# Fitting a helical minibinder to a Ptychodera flava protein

The surface this binder covers is mostly loops, with a little strand, and it mixes exposed backbone with hydrophobic and charged side chains. It belongs to protein D2-like isoform X2 from Ptychodera flava, possibly just one domain of it.

Target sequence: MSMRLRVMLLPLAILTVSASNCNICKSPGNVEFKLDDSSVTCGDQMEAAPGQPIVKMHSADKDKEYTLVMSDPDVPRPAFLHWLRADIPGSSLRGGDAEIGGSDINEFFYTPPNPLNGSGPQRYEFRIYEEPSGGTPSYSESGRGGFDVDDFESDNNLGDPVGTFCFIVER

Starting 82-residue minibinder: MSKDLKKYIKKMAEIFPELKEKLKKVKTFAQLVILLRANHAIFMDELDKFQRKNKKNPKEVAIAEAVYNAIKAFYEQLLAEN

The predicted pose of the binder on its target:
């Protein structure tokens, strides 16, 4: 029995795992992202931390408002909240406007990916919600750590996301 | 323990209160880098909290960011030297 053959197979199995981790991409094509003026595909991997994305969703209703959530589930106290924005006009999402509109909930403005070199790939997940009539979501926690998207959805009477996206940063 | 490290530890304990007890145990720059590596999400969360709490004092915001960036620079230097 050759120990050399078993050693060679282990590295190959490890290499395939991270390519499939953006499971949120199961509903592709309804949200388009531009990162630093480049169109990206859901699940794309990059080395550099992008600036604030331009977000386009053709299906957005111009008479409604939307909530956007960006989080990293791959930190030790998941998730890390990177952006939380409410009252985004549907017209802004339909057009992919550089000025997205709305306002950051509790000042949770876009904070770029900032993984340490050698930490491996990190997912940055985006969820876009149609806001209930007459309701603006709230979030009163003081920090970005330990963000629970299910609790946020439940506390604000949000349904399932109507748009999703994901990209991966590895430094 | 060097004077420079002692000064950094004191300032870091103000910026990163969740890490204060771990920071008190640090005796070398290598140990500080290990602490950063193991607790980076906490460093990011507490830096953000500190800067948001002190947004009306841009000098304190800039100092906190500079302290964090100095620790990251030490980490990156050590990573390059191995």
């Amino acid at each position: 029995m050759s120990m050399r053959l078993r050693v060679m197979l282990l590295p190959l199995a490890i290499l395939t795992v991270s390519a499939s981790n953006c499971n949120i991409c199961k509903s592709p094509g309804n949200v388009e992202f531009k990162l630093d003026d480049s169109s990206v595909t859901c699940g794309d991997q990059m080395e550099a931390a992008p600036g604030q994305p331009i977000v386009k969703m053709h299906s957005a209703d111009k008479d409604k408002e939307y909530t956007l959530v960006m989080s990293d589930p791959d930190v030790p106290r998941p998730a890390f909240l990177h952006w939380l924005r409410a009252d985004i006009p549907g017209s802004s999402l339909r057009g992919g406007d550089a000025e997205i509109g709305g306002s950051d909930i509790n000042e949770f403005f876009y904070t770029p990916p900032n993984p340490l070199n050698g930490s491996g790939p990190q997912r940055y997940e985006f969820r876009i919600y149609e806001e209930p009539s007459g309701g603006t979501p709230s979030y009163s926690e003081s920090g970005r750590g330990g963000f629970d998207v299910d609790d946020f959805e439940s506390d604000n009477n949000l349904g399932d996301p109507v748009g999703t996206f994901c990209f991966i940063v590895e430094r | 323990m060097s004077k420079d490290l002692k000064k950094y530890i004191k300032k870091m304990a103000e910026i990163f209160p969740e890490l204060k007890e771990k920071l008190k145990k640090v005796k070398t720059f290598a140990q500080l880098v290990i602490l950063l590596r193991a607790n980076h999400a906490i460093f990011m969360d507490e830096l953000d909290k500190f800067q948001r709490k002190n947004k009306k004092n841009p000098k304190e915001v800039a100092i906190a960011e500079a302290v964090y960036n100095a620790i990251k620079a030490f980490y990156e230097q050590l990573l390059a030297e191995n």

All structures and binding effects here are predictions from modelled interfaces, not measurements. Each mutant is built on, and compared with, the baseline: the best design so far.

## 1. Position 72

Q: What does K72D do in the binder's third helix?

A: Predicted affinity is much lower. Lys72 hydrogen-bonds to the target's Asn114 and lies against Leu116, though it is near the positive Arg171. The mutant cannot be placed reliably, but aspartate's shorter reach probably outweighs any relief from repulsion.

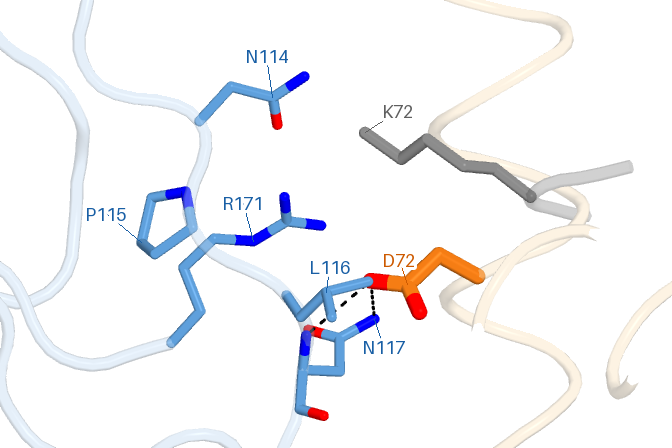
K72D near target Asn114, Leu116 and Arg171, with the old side chain gray, the new one orange and target residues blue. In every panel, a dashed line is a polar contact in that particular model; the text counts only contacts that most of the models share.

## 2. Positions 18 and 79

Q: How do E18L and L79E fare together?

A: They are computed to be strongly unfavorable, and the binding mode becomes uncertain. Leucine cannot keep Glu18's salt bridge to target Arg77, while glutamate puts a charge where Leu79 touches target Asn117. Either could be responsible.

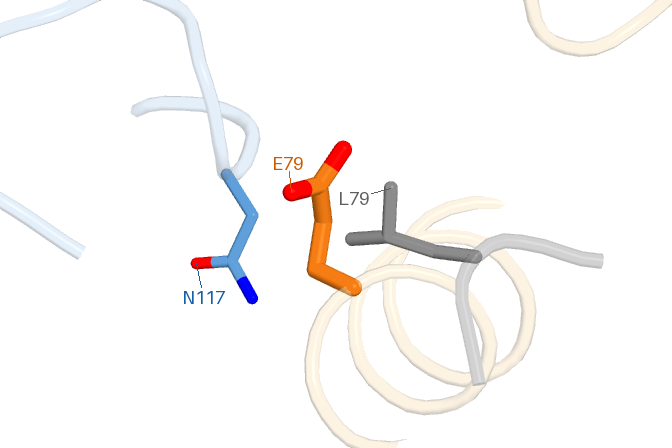
L79E beside target Asn117.

## 3. Positions 4 and 39

Q: What about D4S with N39D?

A: Predicted affinity is higher, and both replacements join the baseline. These positions, in the first and second helices, make no lasting target contact before or after, so the contacts leave the gain unexplained.

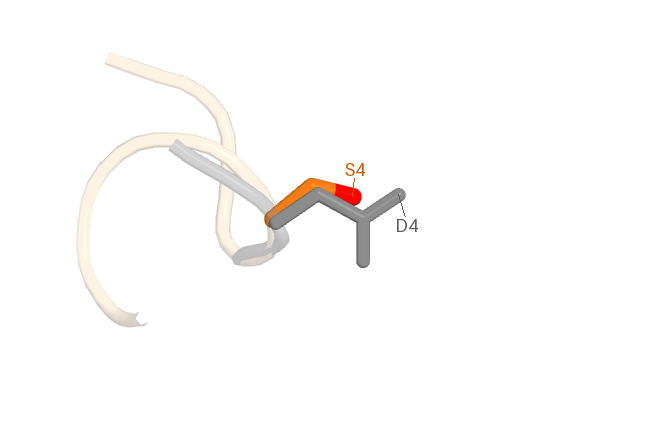
D4S, with no target residue close enough to draw.

## 4. Position 79

Q: What happens with L79A?

A: Predicted affinity falls sharply. Leucine rests on target Asn117, whereas alanine only grazes Asn117 through Ser119. The binder shifts, trading contacts with target Leu116, Val75 and Gly143 for others with Pro76, Phe80 and Ser119. The end of the third helix seems to need a larger nonpolar side chain.

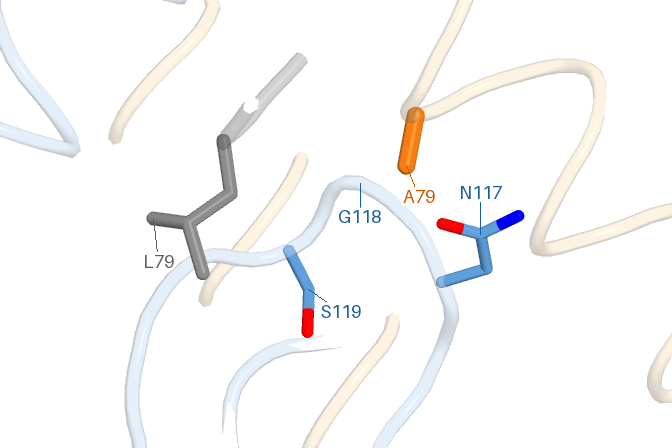
L79A near target Asn117, Gly118 and Ser119, with the old binder overlaid on the new pose.

## 5. Position 52

Q: What is the effect of R52Y?

A: It is computed to be highly unfavorable, with no dependable pose. From the second helix, Arg52 lies against target Phe108 and hydrogen-bonds to Ser142's backbone. A rigid tyrosine probably cannot do both.

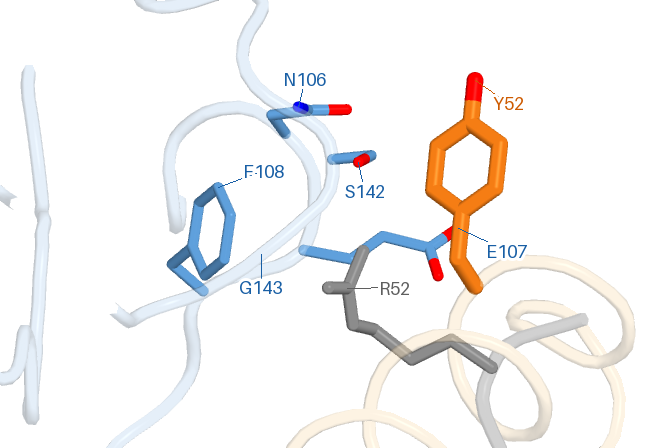
R52Y near target Phe108 and Ser142, overlaid on the earlier pose.

## 6. Position 52 again

Q: And R52S?

A: Predicted affinity is again far lower, and placement is uncertain. Serine can hydrogen-bond but is probably too short to reach target Phe108 or Ser142. With the tyrosine result, this suggests that arginine's length and hydrogen-bonding tip work together.

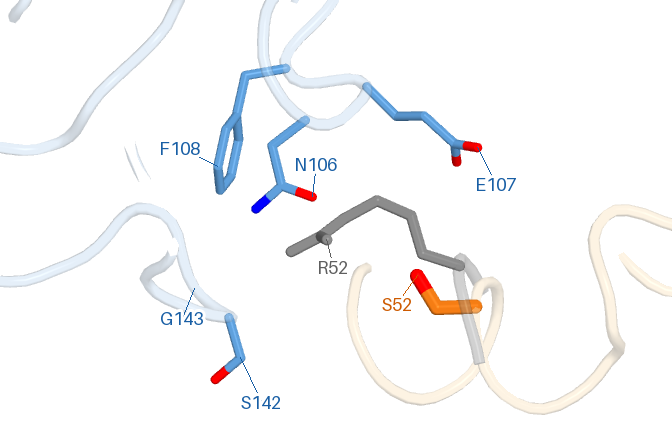
R52S near target Phe108 and Ser142, overlaid on the earlier pose.

## 7. Positions 37, 45 and 76

Q: What comes of R37G, D45R and E76D?

A: The trio is computed to be very unfavorable and yields no clear arrangement. Binder Arg37 and Glu76 only brush the target, while Asp45 touches target Gly143 and hydrogen-bonds to Arg144's backbone. Arginine at 45 could repel Arg144, but glycine at 37 could also weaken the helix.

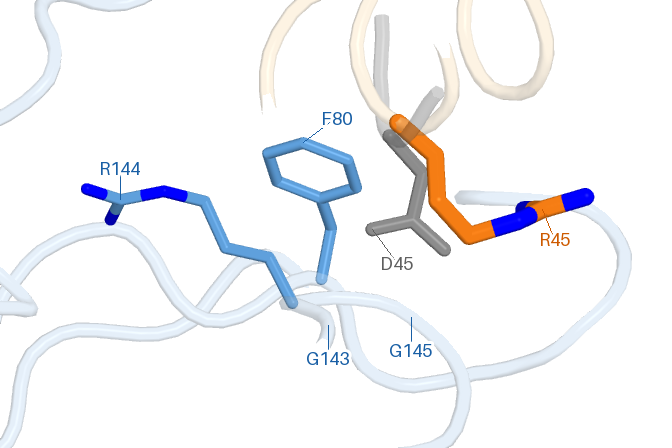
D45R near target Gly143 and Arg144, overlaid on the earlier pose.

## 8. Positions 40 and 61

Q: How does H40N with V61I compare?

A: Predicted affinity drops steeply, and the model settles on no pose. His40 sits against target Asn114 and Leu116, while binder Val61 has no regular target contact. Losing the histidine ring is a plausible cause, though it is not isolated.

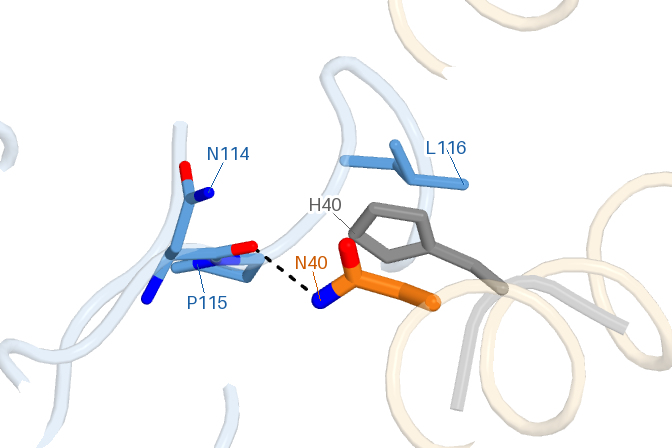
H40N near target Asn114, Pro115 and Leu116.

## 9. Positions 41 and 49

Q: What follows from A41M and K49H?

A: Much lower predicted affinity, with no trustworthy placement. Ala41 meets target Val75, and Lys49 lies along target Ser142 and Gly143. Methionine may crowd a tight spot, or histidine may lack lysine's reach.

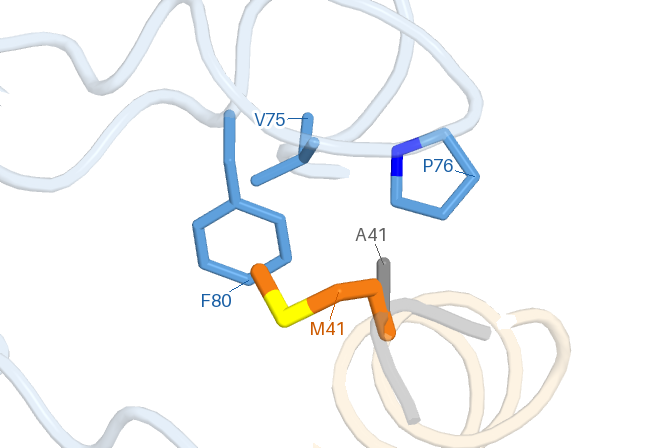
A41M near target Val75, Pro76 and Phe80.

## 10. Positions 52, 75 and 76

Q: How do R52E, Y75F and E76S do together?

A: The combination is computed to be strongly unfavorable, leaving the pose unresolved. It reverses the charge at binder position 52, near target Glu107, removes Tyr75's hydroxyl, which hydrogen-bonds to target Asn117's backbone, and trims the lightly engaged Glu76. Given the earlier mutants, losing Arg52 could be enough.

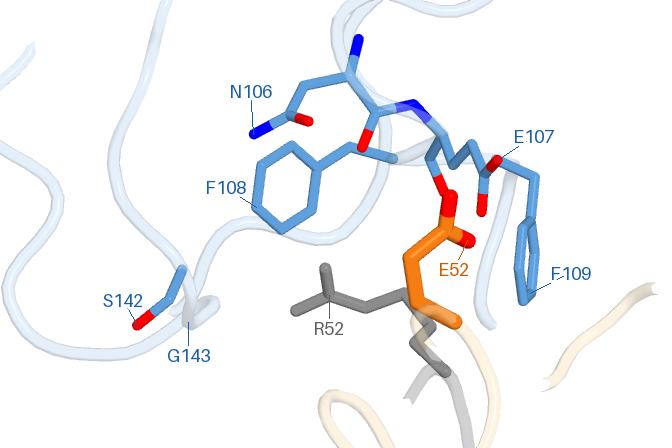
R52E near target Glu107, Phe108 and Ser142, overlaid on the earlier pose.

## 11. Positions 40 and 75

Q: What if H40N accompanies Y75Q?

A: Predicted affinity is far lower, without a convincing pose. Binder His40 and Tyr75 both lay rings against target Leu116. Polar amides may cover that hydrophobic side chain poorly, but the two effects cannot be separated.

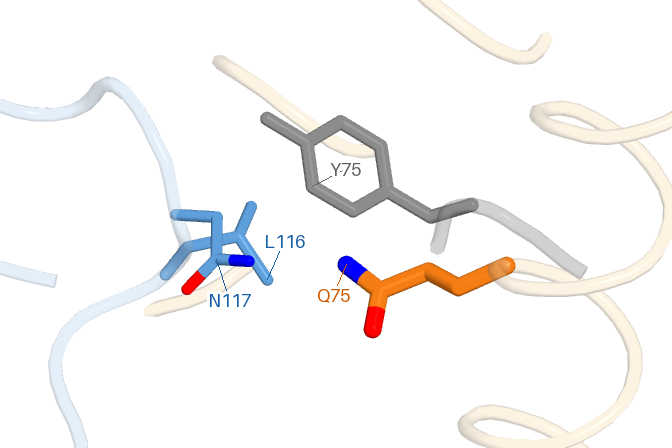
Y75Q near target Leu116 and Asn117, overlaid on the earlier pose.

## 12. Positions 45, 75 and 76

Q: Where do D45E, Y75M and E76D lead?

A: To much lower predicted affinity and an uncertain complex. Both acidic replacements preserve charge but change length, which could disturb Asp45's hydrogen bond to target Arg144's backbone. Methionine also removes the ring against target Leu116. No single cause is established.

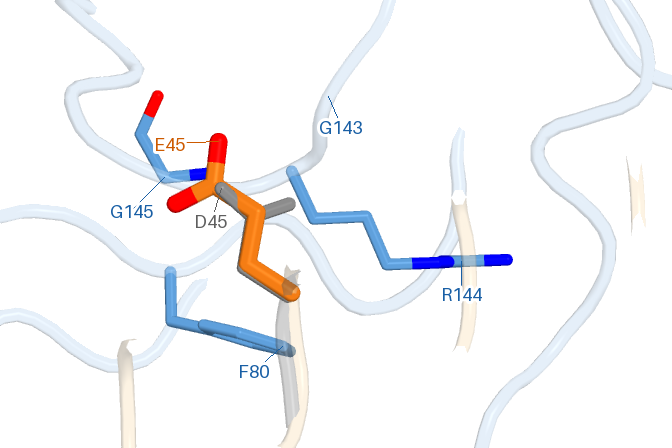
D45E near target Gly143 and Arg144, overlaid on the earlier pose.

## 13. Position 75

Q: What does Y75F do alone?

A: Predicted affinity is much higher, making this the new baseline. Phenylalanine keeps the contact with target Leu116 and gives up the hydrogen bond to Asn117. The binder shifts: its Val33 meets target Ser119, and its Arg37 hydrogen-bonds to the backbones of Asp74 and Ser119. Meanwhile, binder Leu36, Ala41 and Lys49 leave target Leu116, Val75 and Gly143, respectively.

Dropping the hydroxyl may let the binder settle into a better fit. The result also suggests that Y75F was not the problem in mutant 10.

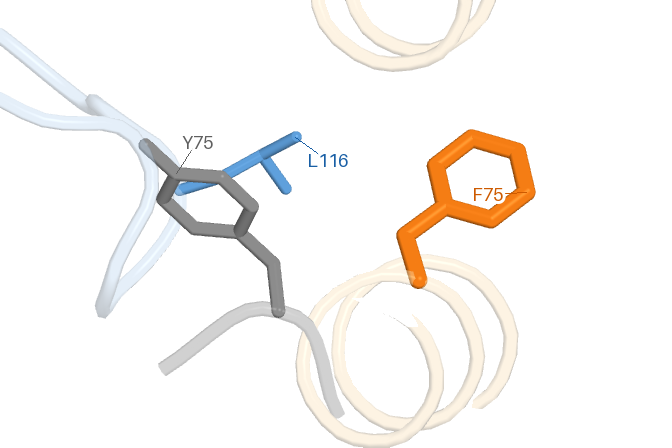
Y75F beside target Leu116, with the old binder overlaid on the new pose.

## 14. Position 34

Q: What difference does I34L make?

A: It is computed to be highly unfavorable. Ile34, in the second helix, rests on target Pro76, but leucine does not hold that contact. The binder moves, losing the Val33 and Arg37 contacts just gained, and salt bridges from its Glu18 and Asp45 to target Arg77 do not compensate. These side chains are isomers, so branching probably matters.

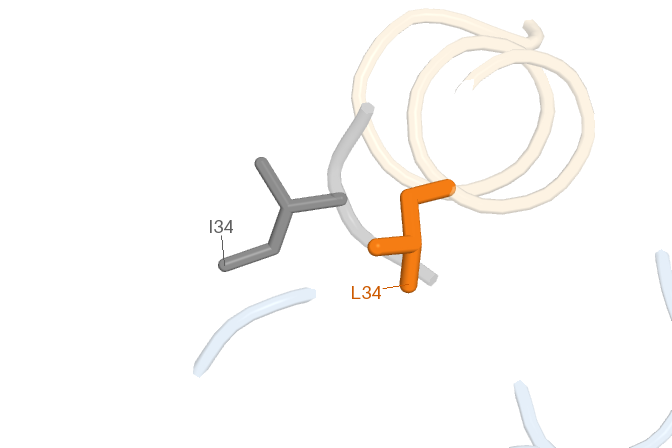
I34L, with the old binder overlaid on the new pose and no target residue close enough to draw.

## 15. Positions 30, 31 and 61

Q: What about A30E, Q31E and V61I?

A: They are computed to be favorable, and all three enter the baseline. None of these positions had a persistent target contact, and only Glu30 now skims the target, at Val17. Elsewhere, binder Lys55 gains a salt bridge to target Glu107. That may help, but no one replacement can be credited.

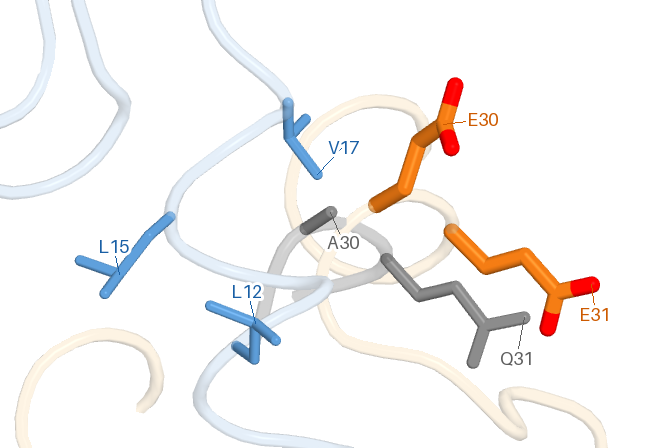
A30E and Q31E near target Leu12, Leu15 and Val17.

## 16. Positions 34, 40 and 48

Q: How do I34W, H40I and D48I turn out?

A: Predicted affinity is far lower, and no reliable pose emerges. Tryptophan adds bulk where Ile34 meets target Pro76, while the isoleucines remove His40's ring from target Asn114 and Leu116 and Asp48's salt bridge to target Arg144. Any of these could contribute.

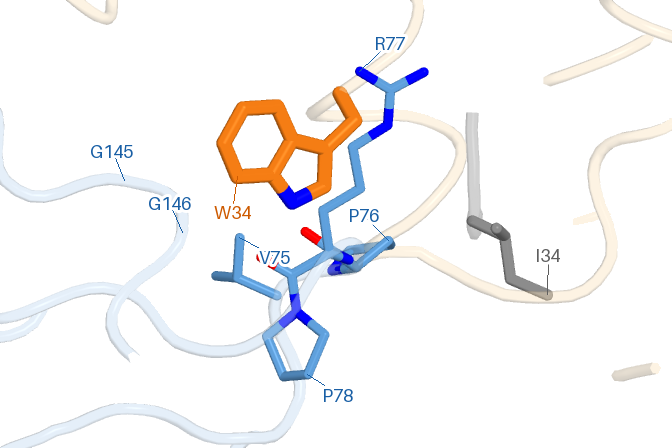
I34W near target Val75, Pro76 and Arg77, overlaid on the earlier pose.

## 17. Positions 34, 52 and 72

Q: What results from I34M, R52S and K72R?

A: The set is computed to be very unfavorable, with placement in doubt. Binder Arg52 now lies along target Glu107 through Phe109, and R52S was already costly alone. That obscures how methionine suits target Pro76, or arginine suits target Asn114 and Leu116.

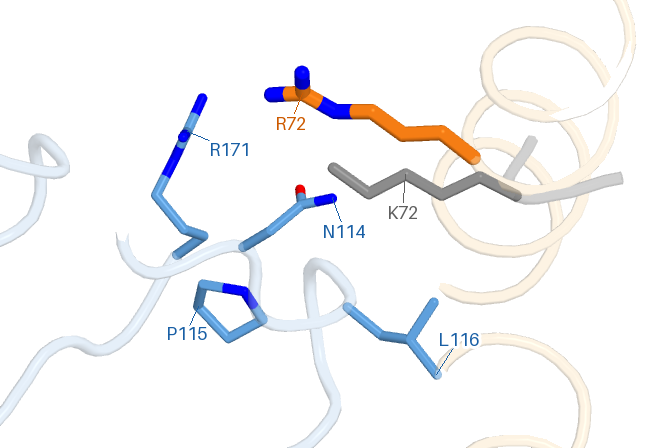
K72R near target Asn114, Leu116 and Arg171, overlaid on the earlier pose.

## 18. Position 48

Q: How does D48N fare?

A: Predicted affinity is much lower, and the model finds no dependable arrangement. Asp48 lies against target Arg144 and forms a salt bridge with it. Asparagine is similar in size but neutral, so the lost charge is the likely cause.

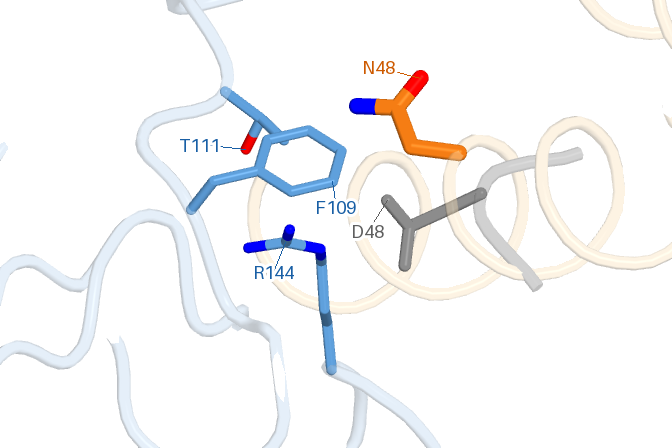
D48N near target Phe109, Thr111 and Arg144, overlaid on the earlier pose.

## What this target wants

The best design is mutant 15, carrying D4S, A30E, Q31E, N39D, V61I and Y75F. Its predicted affinity is far higher than the starting design's, and its interface is modelled with confidence.

Final sequence: MSKSLKKYIKKMAEIFPELKEKLKKVKTFEELVILLRADHAIFMDELDKFQRKNKKNPKEIAIAEAVYNAIKAFFEQLLAEN

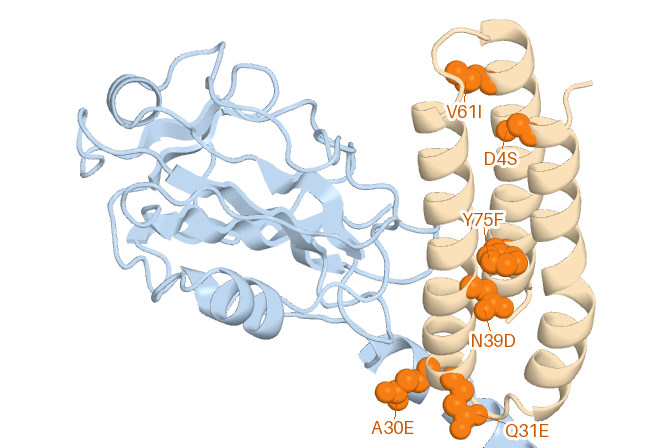
The final complex, with the target pale blue, the binder pale orange and side chains that differ from the start as orange spheres.

Along the binder's second helix, the predictions favor isoleucine at 34 against target Pro76, a negative charge at 48 for Arg144, and arginine at 52 for Phe108 and Ser142's backbone. Along the third, they favor lysine's reach at 72 toward target Asn114, phenylalanine over tyrosine at 75 against Leu116, and leucine's bulk at 79.

The model also has binder Arg37 and Asp45 hydrogen-bonding to target backbone, His40 covering Leu116, and Ala41 and Met44 meeting Phe80, though no mutant changes these individually.

The predictions argue against neutralizing binder Asp48, replacing Arg52, putting aspartate at 72 or shrinking Leu79. Even isoleucine to leucine at 34 is computed to be costly, so this surface appears to read shape as closely as charge.